# Minibinder interactions with an M67 family metallopeptidase

The target is an M67 family metallopeptidase from a Deltaproteobacteria bacterium.

Target sequence: MALDGGAVEAVRLERGALDAILAHARATHPEECCGAVVAAAGRDVVHRFTNIQGRLHAADAQAYPRDARTAYTPEPKELLAVLRAAEQPGARLAVFYHSHPRGGAYFSGEDRARALFDDEPAYPDVTYVVVSDVRTPGEARAFRWDDSARDFVEVALEIVP

Starting binder sequence: MTLKELIEELEKRLEEHKGPEPPLEAFIKVMREILKENKSLTEKERRKFVKAFGIPPKYALLN

This is the structural model for those sequences.
């Protein structure tokens, strides 16, 4: 964590992208939604993922102990396509998002564990945006890996037109 | 192979994949093939590749 407050800047997200994310969360309720935002050509492009967690849980509850109401797993081929799209010139993988249908927009221990491989961030430059559609319709909070803190920290989310 | 190269190889093989498997099963099968062919990868590197897609290691790293 940047204790002096100067290490991590606010994350910008277009209002249209936030609206699309919130719409995705509402459409997926009471299950978690997930997706990504690719910044390309000065625009935020929202990519919805199919959350396959429910299918995985039904198929193997030992490997996937939570269903889609409390967890998410992006369809791997859809995630792959986004990772490849973000590698194109002028494109950047800006955000991974998901929703909490029954709680606030916090970054949980489970969310943290999914974002790390052996204590290293899988996507050190990505902002995680969590939305809640239960407590405060429209609530969205942003979290980023902070190398000095060796942990995810909340960052200001600036909504731009 | 780096993680980026493993992901590129996965995309290439999935594009070329011919088989009756559902998409998730084809994905896991191709991932296993890539890991099997790259014996120089450490266990950490293999787990990182598999975990990038949310797949439990037991599905991709079975001995």

All structures and binding outcomes here are computed predictions, and none is measured in the laboratory.

## Helix 1 and the target's Leu80 and Arg84

Introducing Leu10Met + Glu11Met into the binder leaves its predicted affinity about level with that of the parent, the best design so far. Met10 only grazes target Leu80, which Leu10 packs against, and Met11 keeps its Leu80 contact but gives up the salt bridge to target Arg84. New packing by binder Ile7, Leu14 and Lys51 may compensate. The parent stays.

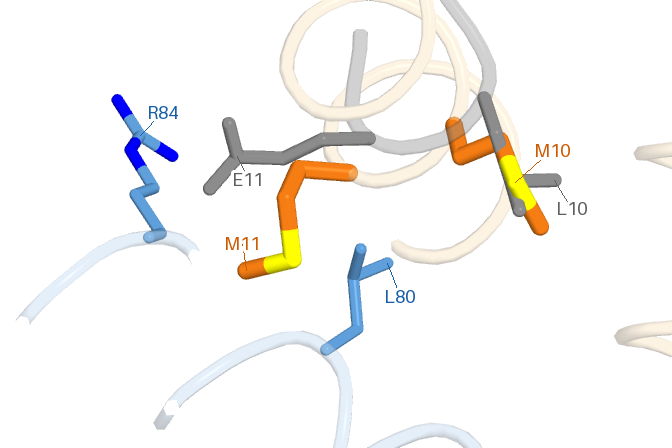
Leu10Met + Glu11Met beside target Leu80 and Arg84, with old side chains gray, new ones orange and target residues blue. In every panel, a dashed line is a polar contact in that particular model; the text follows the consensus of the predictions, so the two can differ.

The Glu11Asp design seems, in the model, to bind more strongly than the parent, and it is carried forward. The shorter acid keeps both the packing on target Leu80 and the salt bridge to Arg84. Binder Lys44 also reaches target Phe117, but the local contacts do not explain the gain.

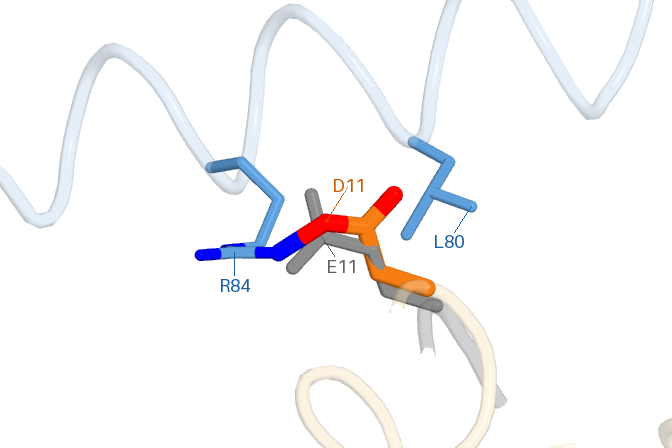
Glu11Asp beside target Leu80 and Arg84.

## Helix 3, its neighbours and the target's Glu87 and Phe117

Predicted binding after Glu45Gln + Lys48Asp is better than the parent's, and both swaps are kept. Glu45 has no steady contact, whereas Gln45 packs on target Phe117 and Asp118 and hydrogen bonds to the latter. Asp48 retains the Phe117 packing of Lys48 and adds a hydrogen bond to the Asp118 backbone. Binder Leu3 and Leu6 also settle against Phe117. The pair appears to anchor helix 3 on this target loop, though their shares are unresolved.

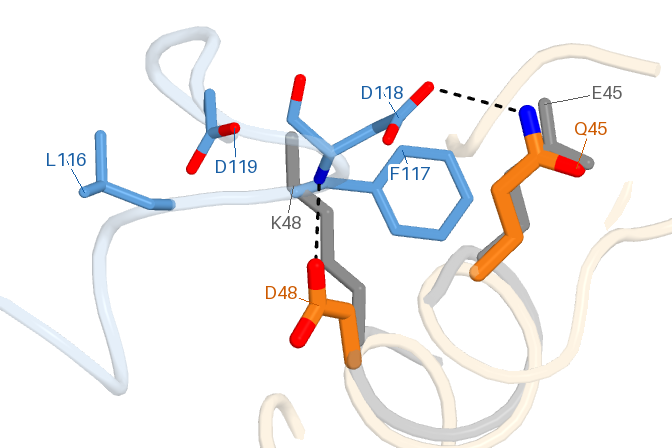
Glu45Gln + Lys48Asp near target Phe117, Asp118 and Asp119, with the old binder overlaid on the new pose.

The next design carries Lys4Glu + Phe27Met, and its predicted affinity worsens sharply. Lys4 forms a salt bridge with target Glu87, while Glu4, whose charge matches that of Glu87, finds no steady partner. In helix 2, Met27 keeps the contact of Phe27 with target Pro76 but loses Leu80. Either loss could matter, and neither swap is kept.

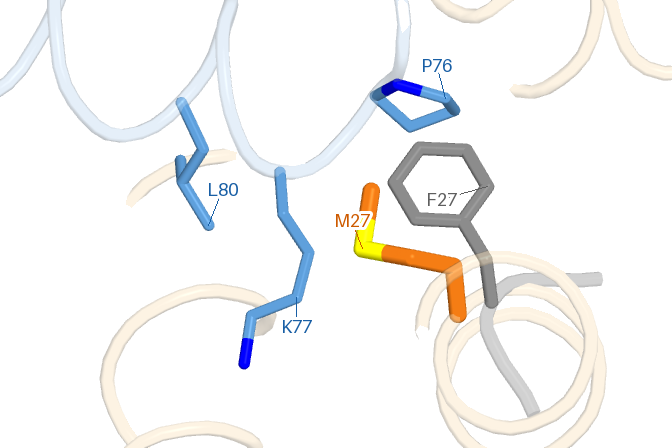
Phe27Met beside target Pro76, Lys77 and Leu80.

Against the parent, Ile7Leu + Asp48Gln likely loses heavily on predicted binding and is dropped. Leu7 adds target Leu80 to the Leu83 contact of Ile7. Gln48 still packs on target Phe117 but lacks the hydrogen bond to the Asp118 backbone. That missing bond is a plausible cause, although the swaps are not separated.

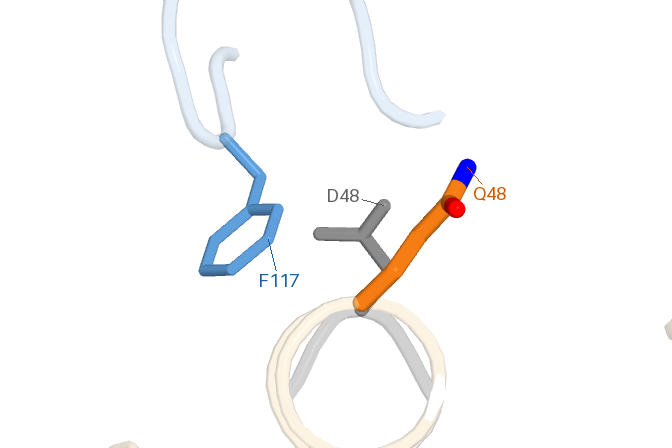
Asp48Gln beside target Phe117, with the old binder overlaid on the new pose.

The computed outcome for Lys4Tyr is a large loss, so the parent stays. Tyr4 packs on target Tyr123 instead of pairing with Glu87. This single swap suggests that aromatic packing cannot replace the positive charge here, in keeping with the Lys4Glu design.

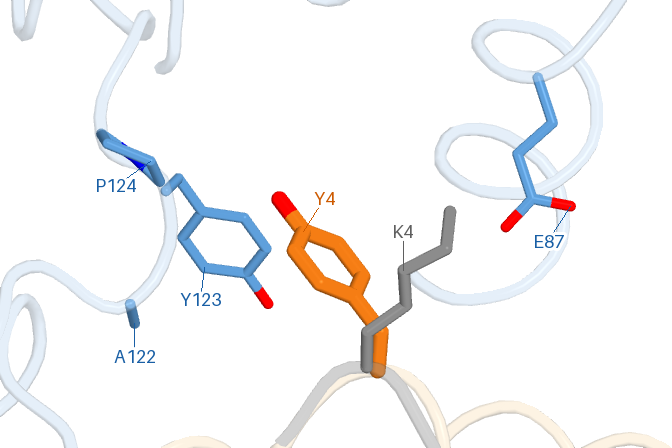
Lys4Tyr near target Glu87, Ala122 and Tyr123.

Introducing Ala52Val raises the predicted affinity and gives a new parent. Ala52, in helix 3, only brushes target Leu79 and Arg114, whereas valine packs on Tyr123, probably filling space that alanine leaves open. Binder Lys51 also gains a hydrogen bond to the target Ala113 backbone, and binder Tyr59 gains packing on target Asp60 and Ala63.

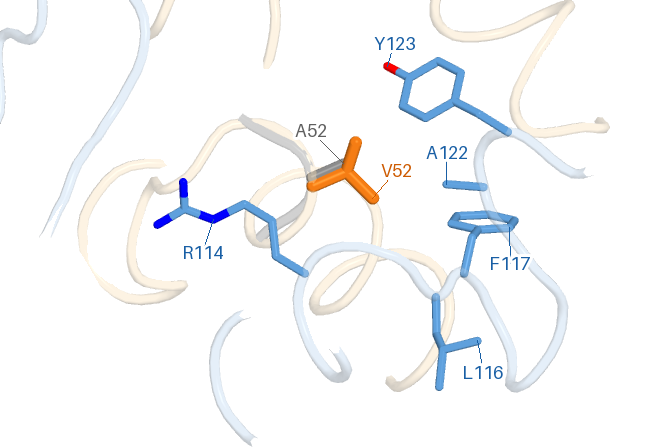
Ala52Val among target Arg114, Phe117 and Tyr123.

## Helices 1 and 2 and the loop after helix 3

The Leu10Glu + Pro23Lys design appears to bind far less strongly than the parent in the model and is discarded. Glu10 loses the leucine's packing on target Leu80, a poor partner for a charged group. The binder adopts a different pose, in which position 23 leaves its faint contact with target Glu75. Lys23 instead packs on target Leu56 and Tyr64, close to the like charge of Arg114. Either swap could drive the rearrangement.

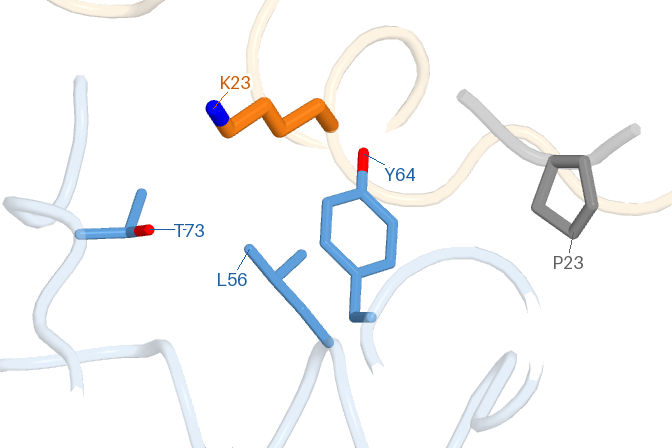
Pro23Lys near target Leu56, Tyr64 and Thr73, with the old binder overlaid on the new pose.

Predicted binding after Ile7Thr is on par with that of the parent, which stays. The smaller, more polar threonine only skims target Leu80 and Leu83, where isoleucine packs on Leu83. Binder Tyr59 also loses its packing on target Asp60, Ala63 and Tyr64. These contacts seem to contribute little.

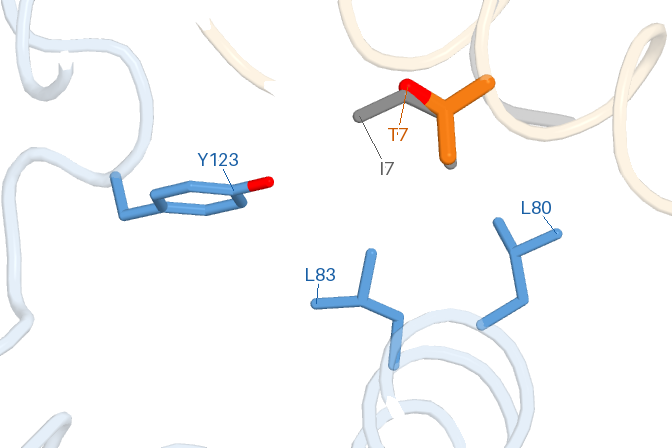
Ile7Thr near target Leu80, Leu83 and Tyr123.

With Leu24Gln + Lys51Val + Pro56Val, predicted affinity falls steeply, and the design is dropped. In the parent, Leu24 packs on target Ile52, Lys51 lies against target Ala113 and Arg114, and Pro56 rests on target Ala63 and Tyr64. The new design cannot be placed reliably, so its contacts offer no explanation.

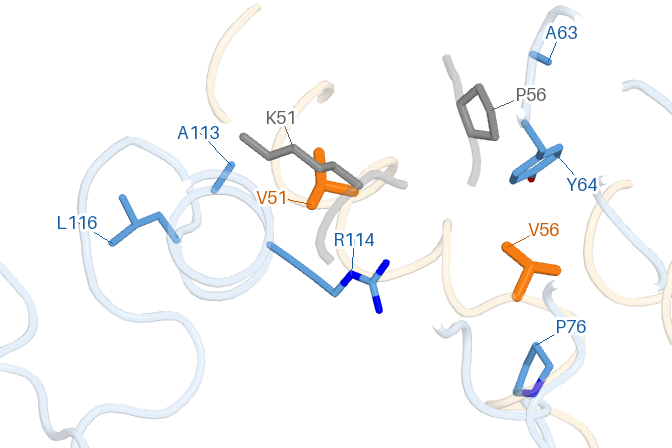
Lys51Val and Pro56Val overlaid on the earlier pose, near target Ala63, Tyr64, Ala113 and Arg114.

Against the parent, Pro23Asp likely ties on predicted binding and is not adopted. Pro23 hardly meets target Glu75, and Asp23 brings a like charge near it. The position may be exposed enough for water to screen the repulsion.

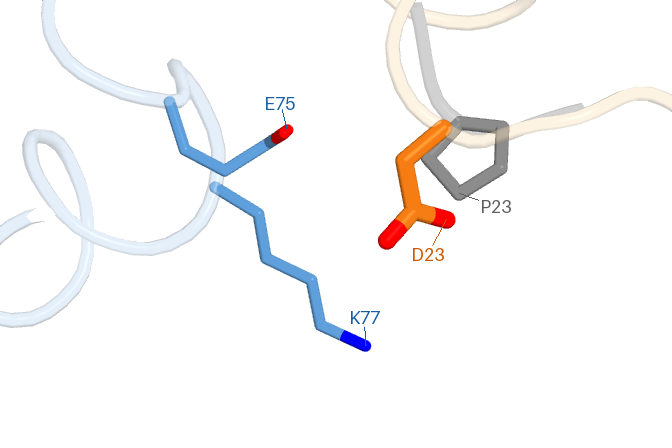
Pro23Asp near target Glu75 and Lys77.

The computed outcome for Leu3Phe + Leu24Gln is a wash, and the parent stays. Phe3 adds target Tyr123 to the Phe117 and Ala122 contacts of leucine, while Gln24 packs on target Leu56 instead of Ile52. Binder Ile7, Leu10 and Phe53 lose packing on target Leu83 or Leu80. Since Gln24 is tolerated here, the earlier triple swap more likely suffers from Val51 or Val56.

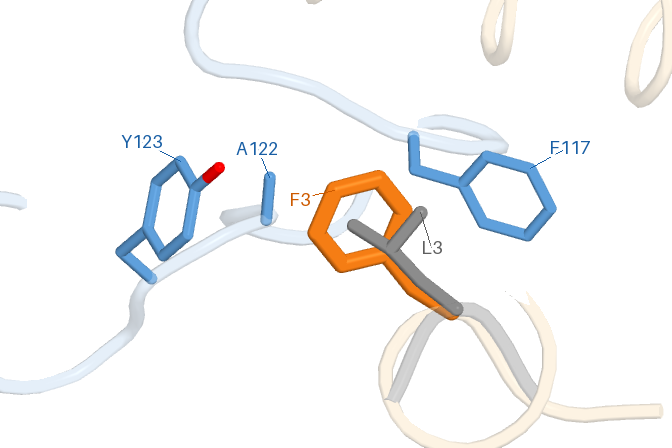
Leu3Phe beside target Phe117, Ala122 and Tyr123.

Introducing Pro23Asp + Asp48Lys + Pro56Glu greatly lowers the predicted affinity and leaves no dependable pose. The swaps remove both the aspartate that bonds to the target Asp118 backbone and the proline that rests on target Tyr64. Pro23Asp alone is neutral, so suspicion falls on the other two. None is kept.

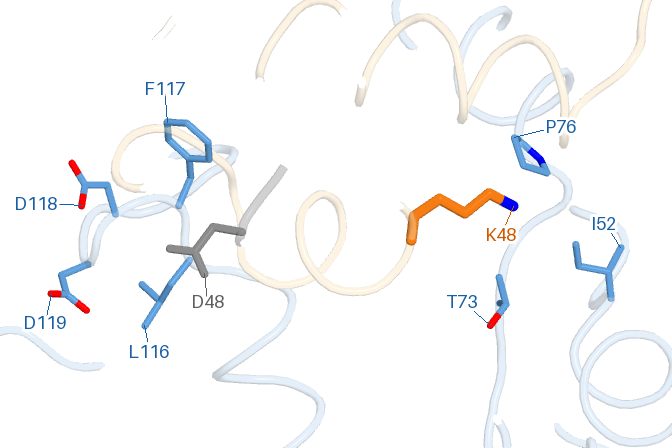
Asp48Lys overlaid on the earlier pose, near target Phe117, Asp118 and Asp119.

## Around the target's Phe117, Tyr123 and Tyr64

The Leu3Phe design seems, in the model, to bind about as strongly as the parent, which stays. The ring again reaches target Tyr123, and binder Phe49 meets target Phe117. Binder Leu10 and Phe53 lose target Leu80, however, and Lys51 loses its hydrogen bond to target Ala113. Gains and losses appear to cancel.

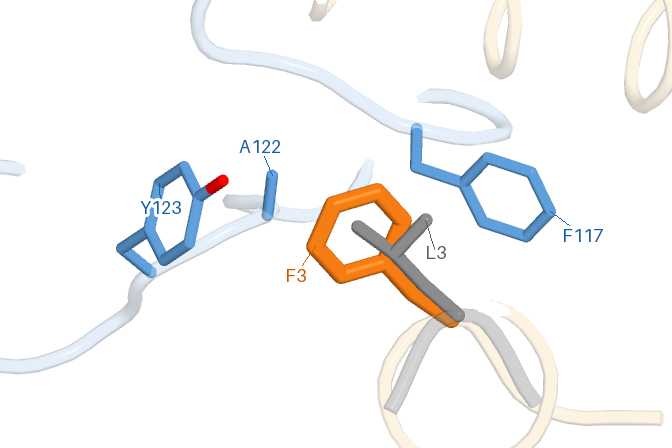
Leu3Phe alone, beside target Phe117, Ala122 and Tyr123.

Predicted binding after Leu3Tyr + Ile55Leu + Pro56Ala is better than the parent's, and all three carry forward. Tyr3 keeps target Phe117 and Ala122 and adds packing and a hydrogen bond with Tyr123. Leu55, like the isoleucine, makes only glancing contact. Ala56 loses target Ala63 but still packs on Tyr64 and now hydrogen bonds to it through the binder backbone, perhaps because alanine has the amide hydrogen that proline lacks.

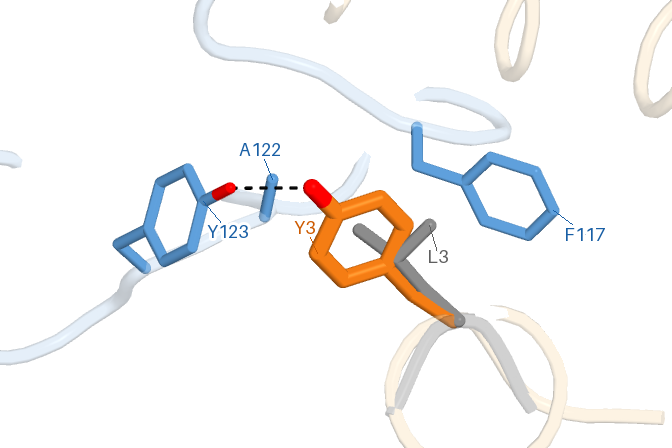
Leu3Tyr beside target Phe117, Ala122 and Tyr123.

With the reversion Tyr3Leu, predicted affinity is maintained, and the parent keeps Tyr3. Leu3 holds target Phe117 and Ala122 but gives up Tyr123, on which binder Val52 packs again. The preceding gain therefore probably comes from the loop swaps at 55 and 56.

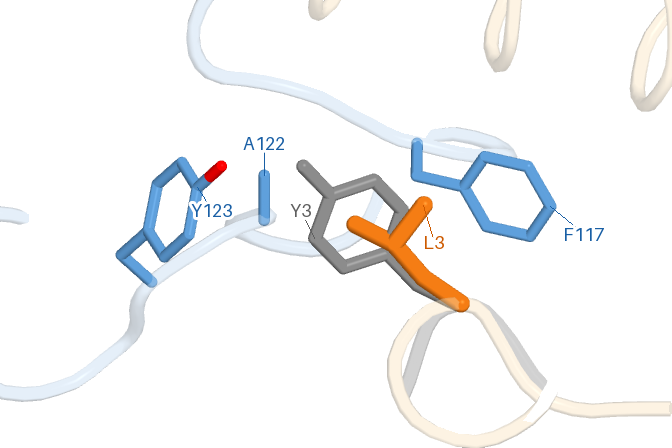
Tyr3Leu beside target Phe117, Ala122 and Tyr123.

Against the parent, Asp48Arg + Lys51Asp likely loses by a wide margin on predicted binding and is dropped. Arg48 still packs on target Phe117 but bonds to the backbone of Ala113 instead of Asp118. Asp51 no longer packs on target Ala113 and only grazes Arg114, and binder Gln45 loses its packing on the Phe117 loop. Both swaps offer opposite charges to nearby target residues, yet this apparently cannot replace the original fit.

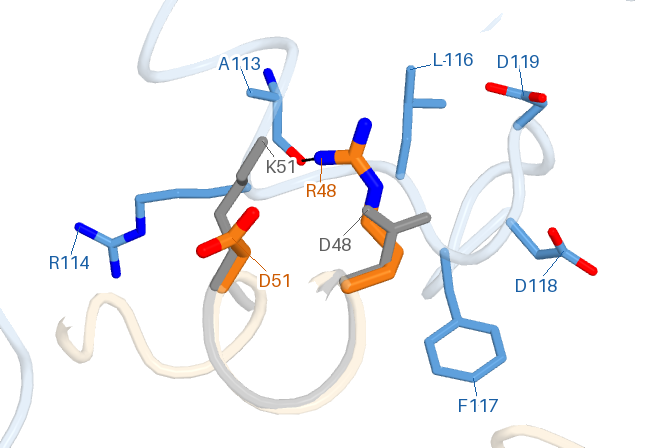
Asp48Arg + Lys51Asp near target Ala113, Arg114, Phe117 and Asp118.

The computed outcome for Leu6Phe + Phe53Val is a large loss, and neither swap is kept. Phe6 has no steady contact, whereas Leu6 packs on target Phe117. The pose shifts, and Val53 meets Phe117 instead of target Leu79, the partner of Phe53. Resizing these hydrophobic side chains may disturb how helices 1 and 3 sit on the target.

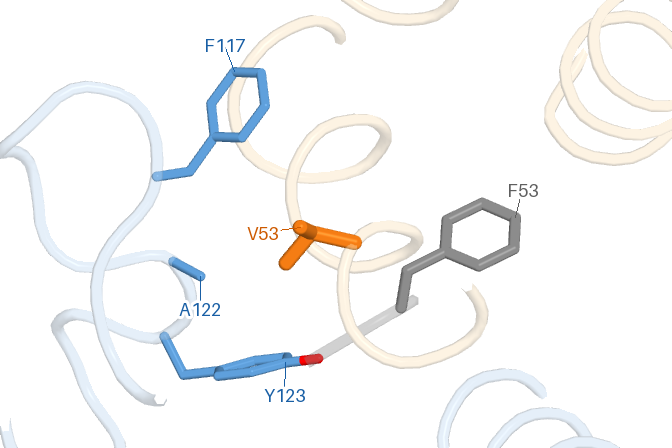
Phe53Val near target Phe117, Ala122 and Tyr123, with the old binder overlaid on the new pose.

## The overall best design

The best design carries Leu3Tyr + Glu11Asp + Glu45Gln + Lys48Asp + Ala52Val + Ile55Leu + Pro56Ala. It is predicted to bind far better than the starting binder, with a confidently modelled interface.

Final binder sequence: MTYKELIEELDKRLEEHKGPEPPLEAFIKVMREILKENKSLTEKQRRDFVKVFGLAPKYALLN

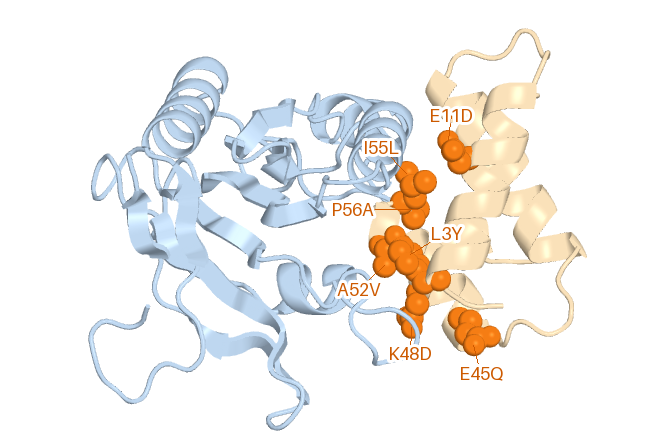
The final complex, with the target pale blue, the binder pale orange and side chains that differ from the start as orange spheres.

## What the target wants from a binder

The predictions favor hydrophobic cover on target Phe117 from binder positions 3, 6 and 49, with leucine or an aromatic residue serving at 3. They also favor Gln45 and Asp48 hydrogen bonding to target Asp118, and valine over alanine at 52. Binder Phe27 and Phe53 cover the target helix at Pro76, Leu79 and Leu80, while Asp11 pairs with target Arg84. Lysine is favored at 4, although its salt bridge to target Glu87 is not evident in the final model. In the binder loop, Leu55 with Ala56 suits target Tyr64.

The predictions argue against replacing Lys4 and, less directly, against replacing Asp48 or Lys51, placing an acid at 10, or resizing Leu6, Phe27 and Phe53. These latter cautions rest on combined swaps. Thr7, Asp23 and Gln24 appear tolerated, and extra contacts alone do not ensure better predicted binding.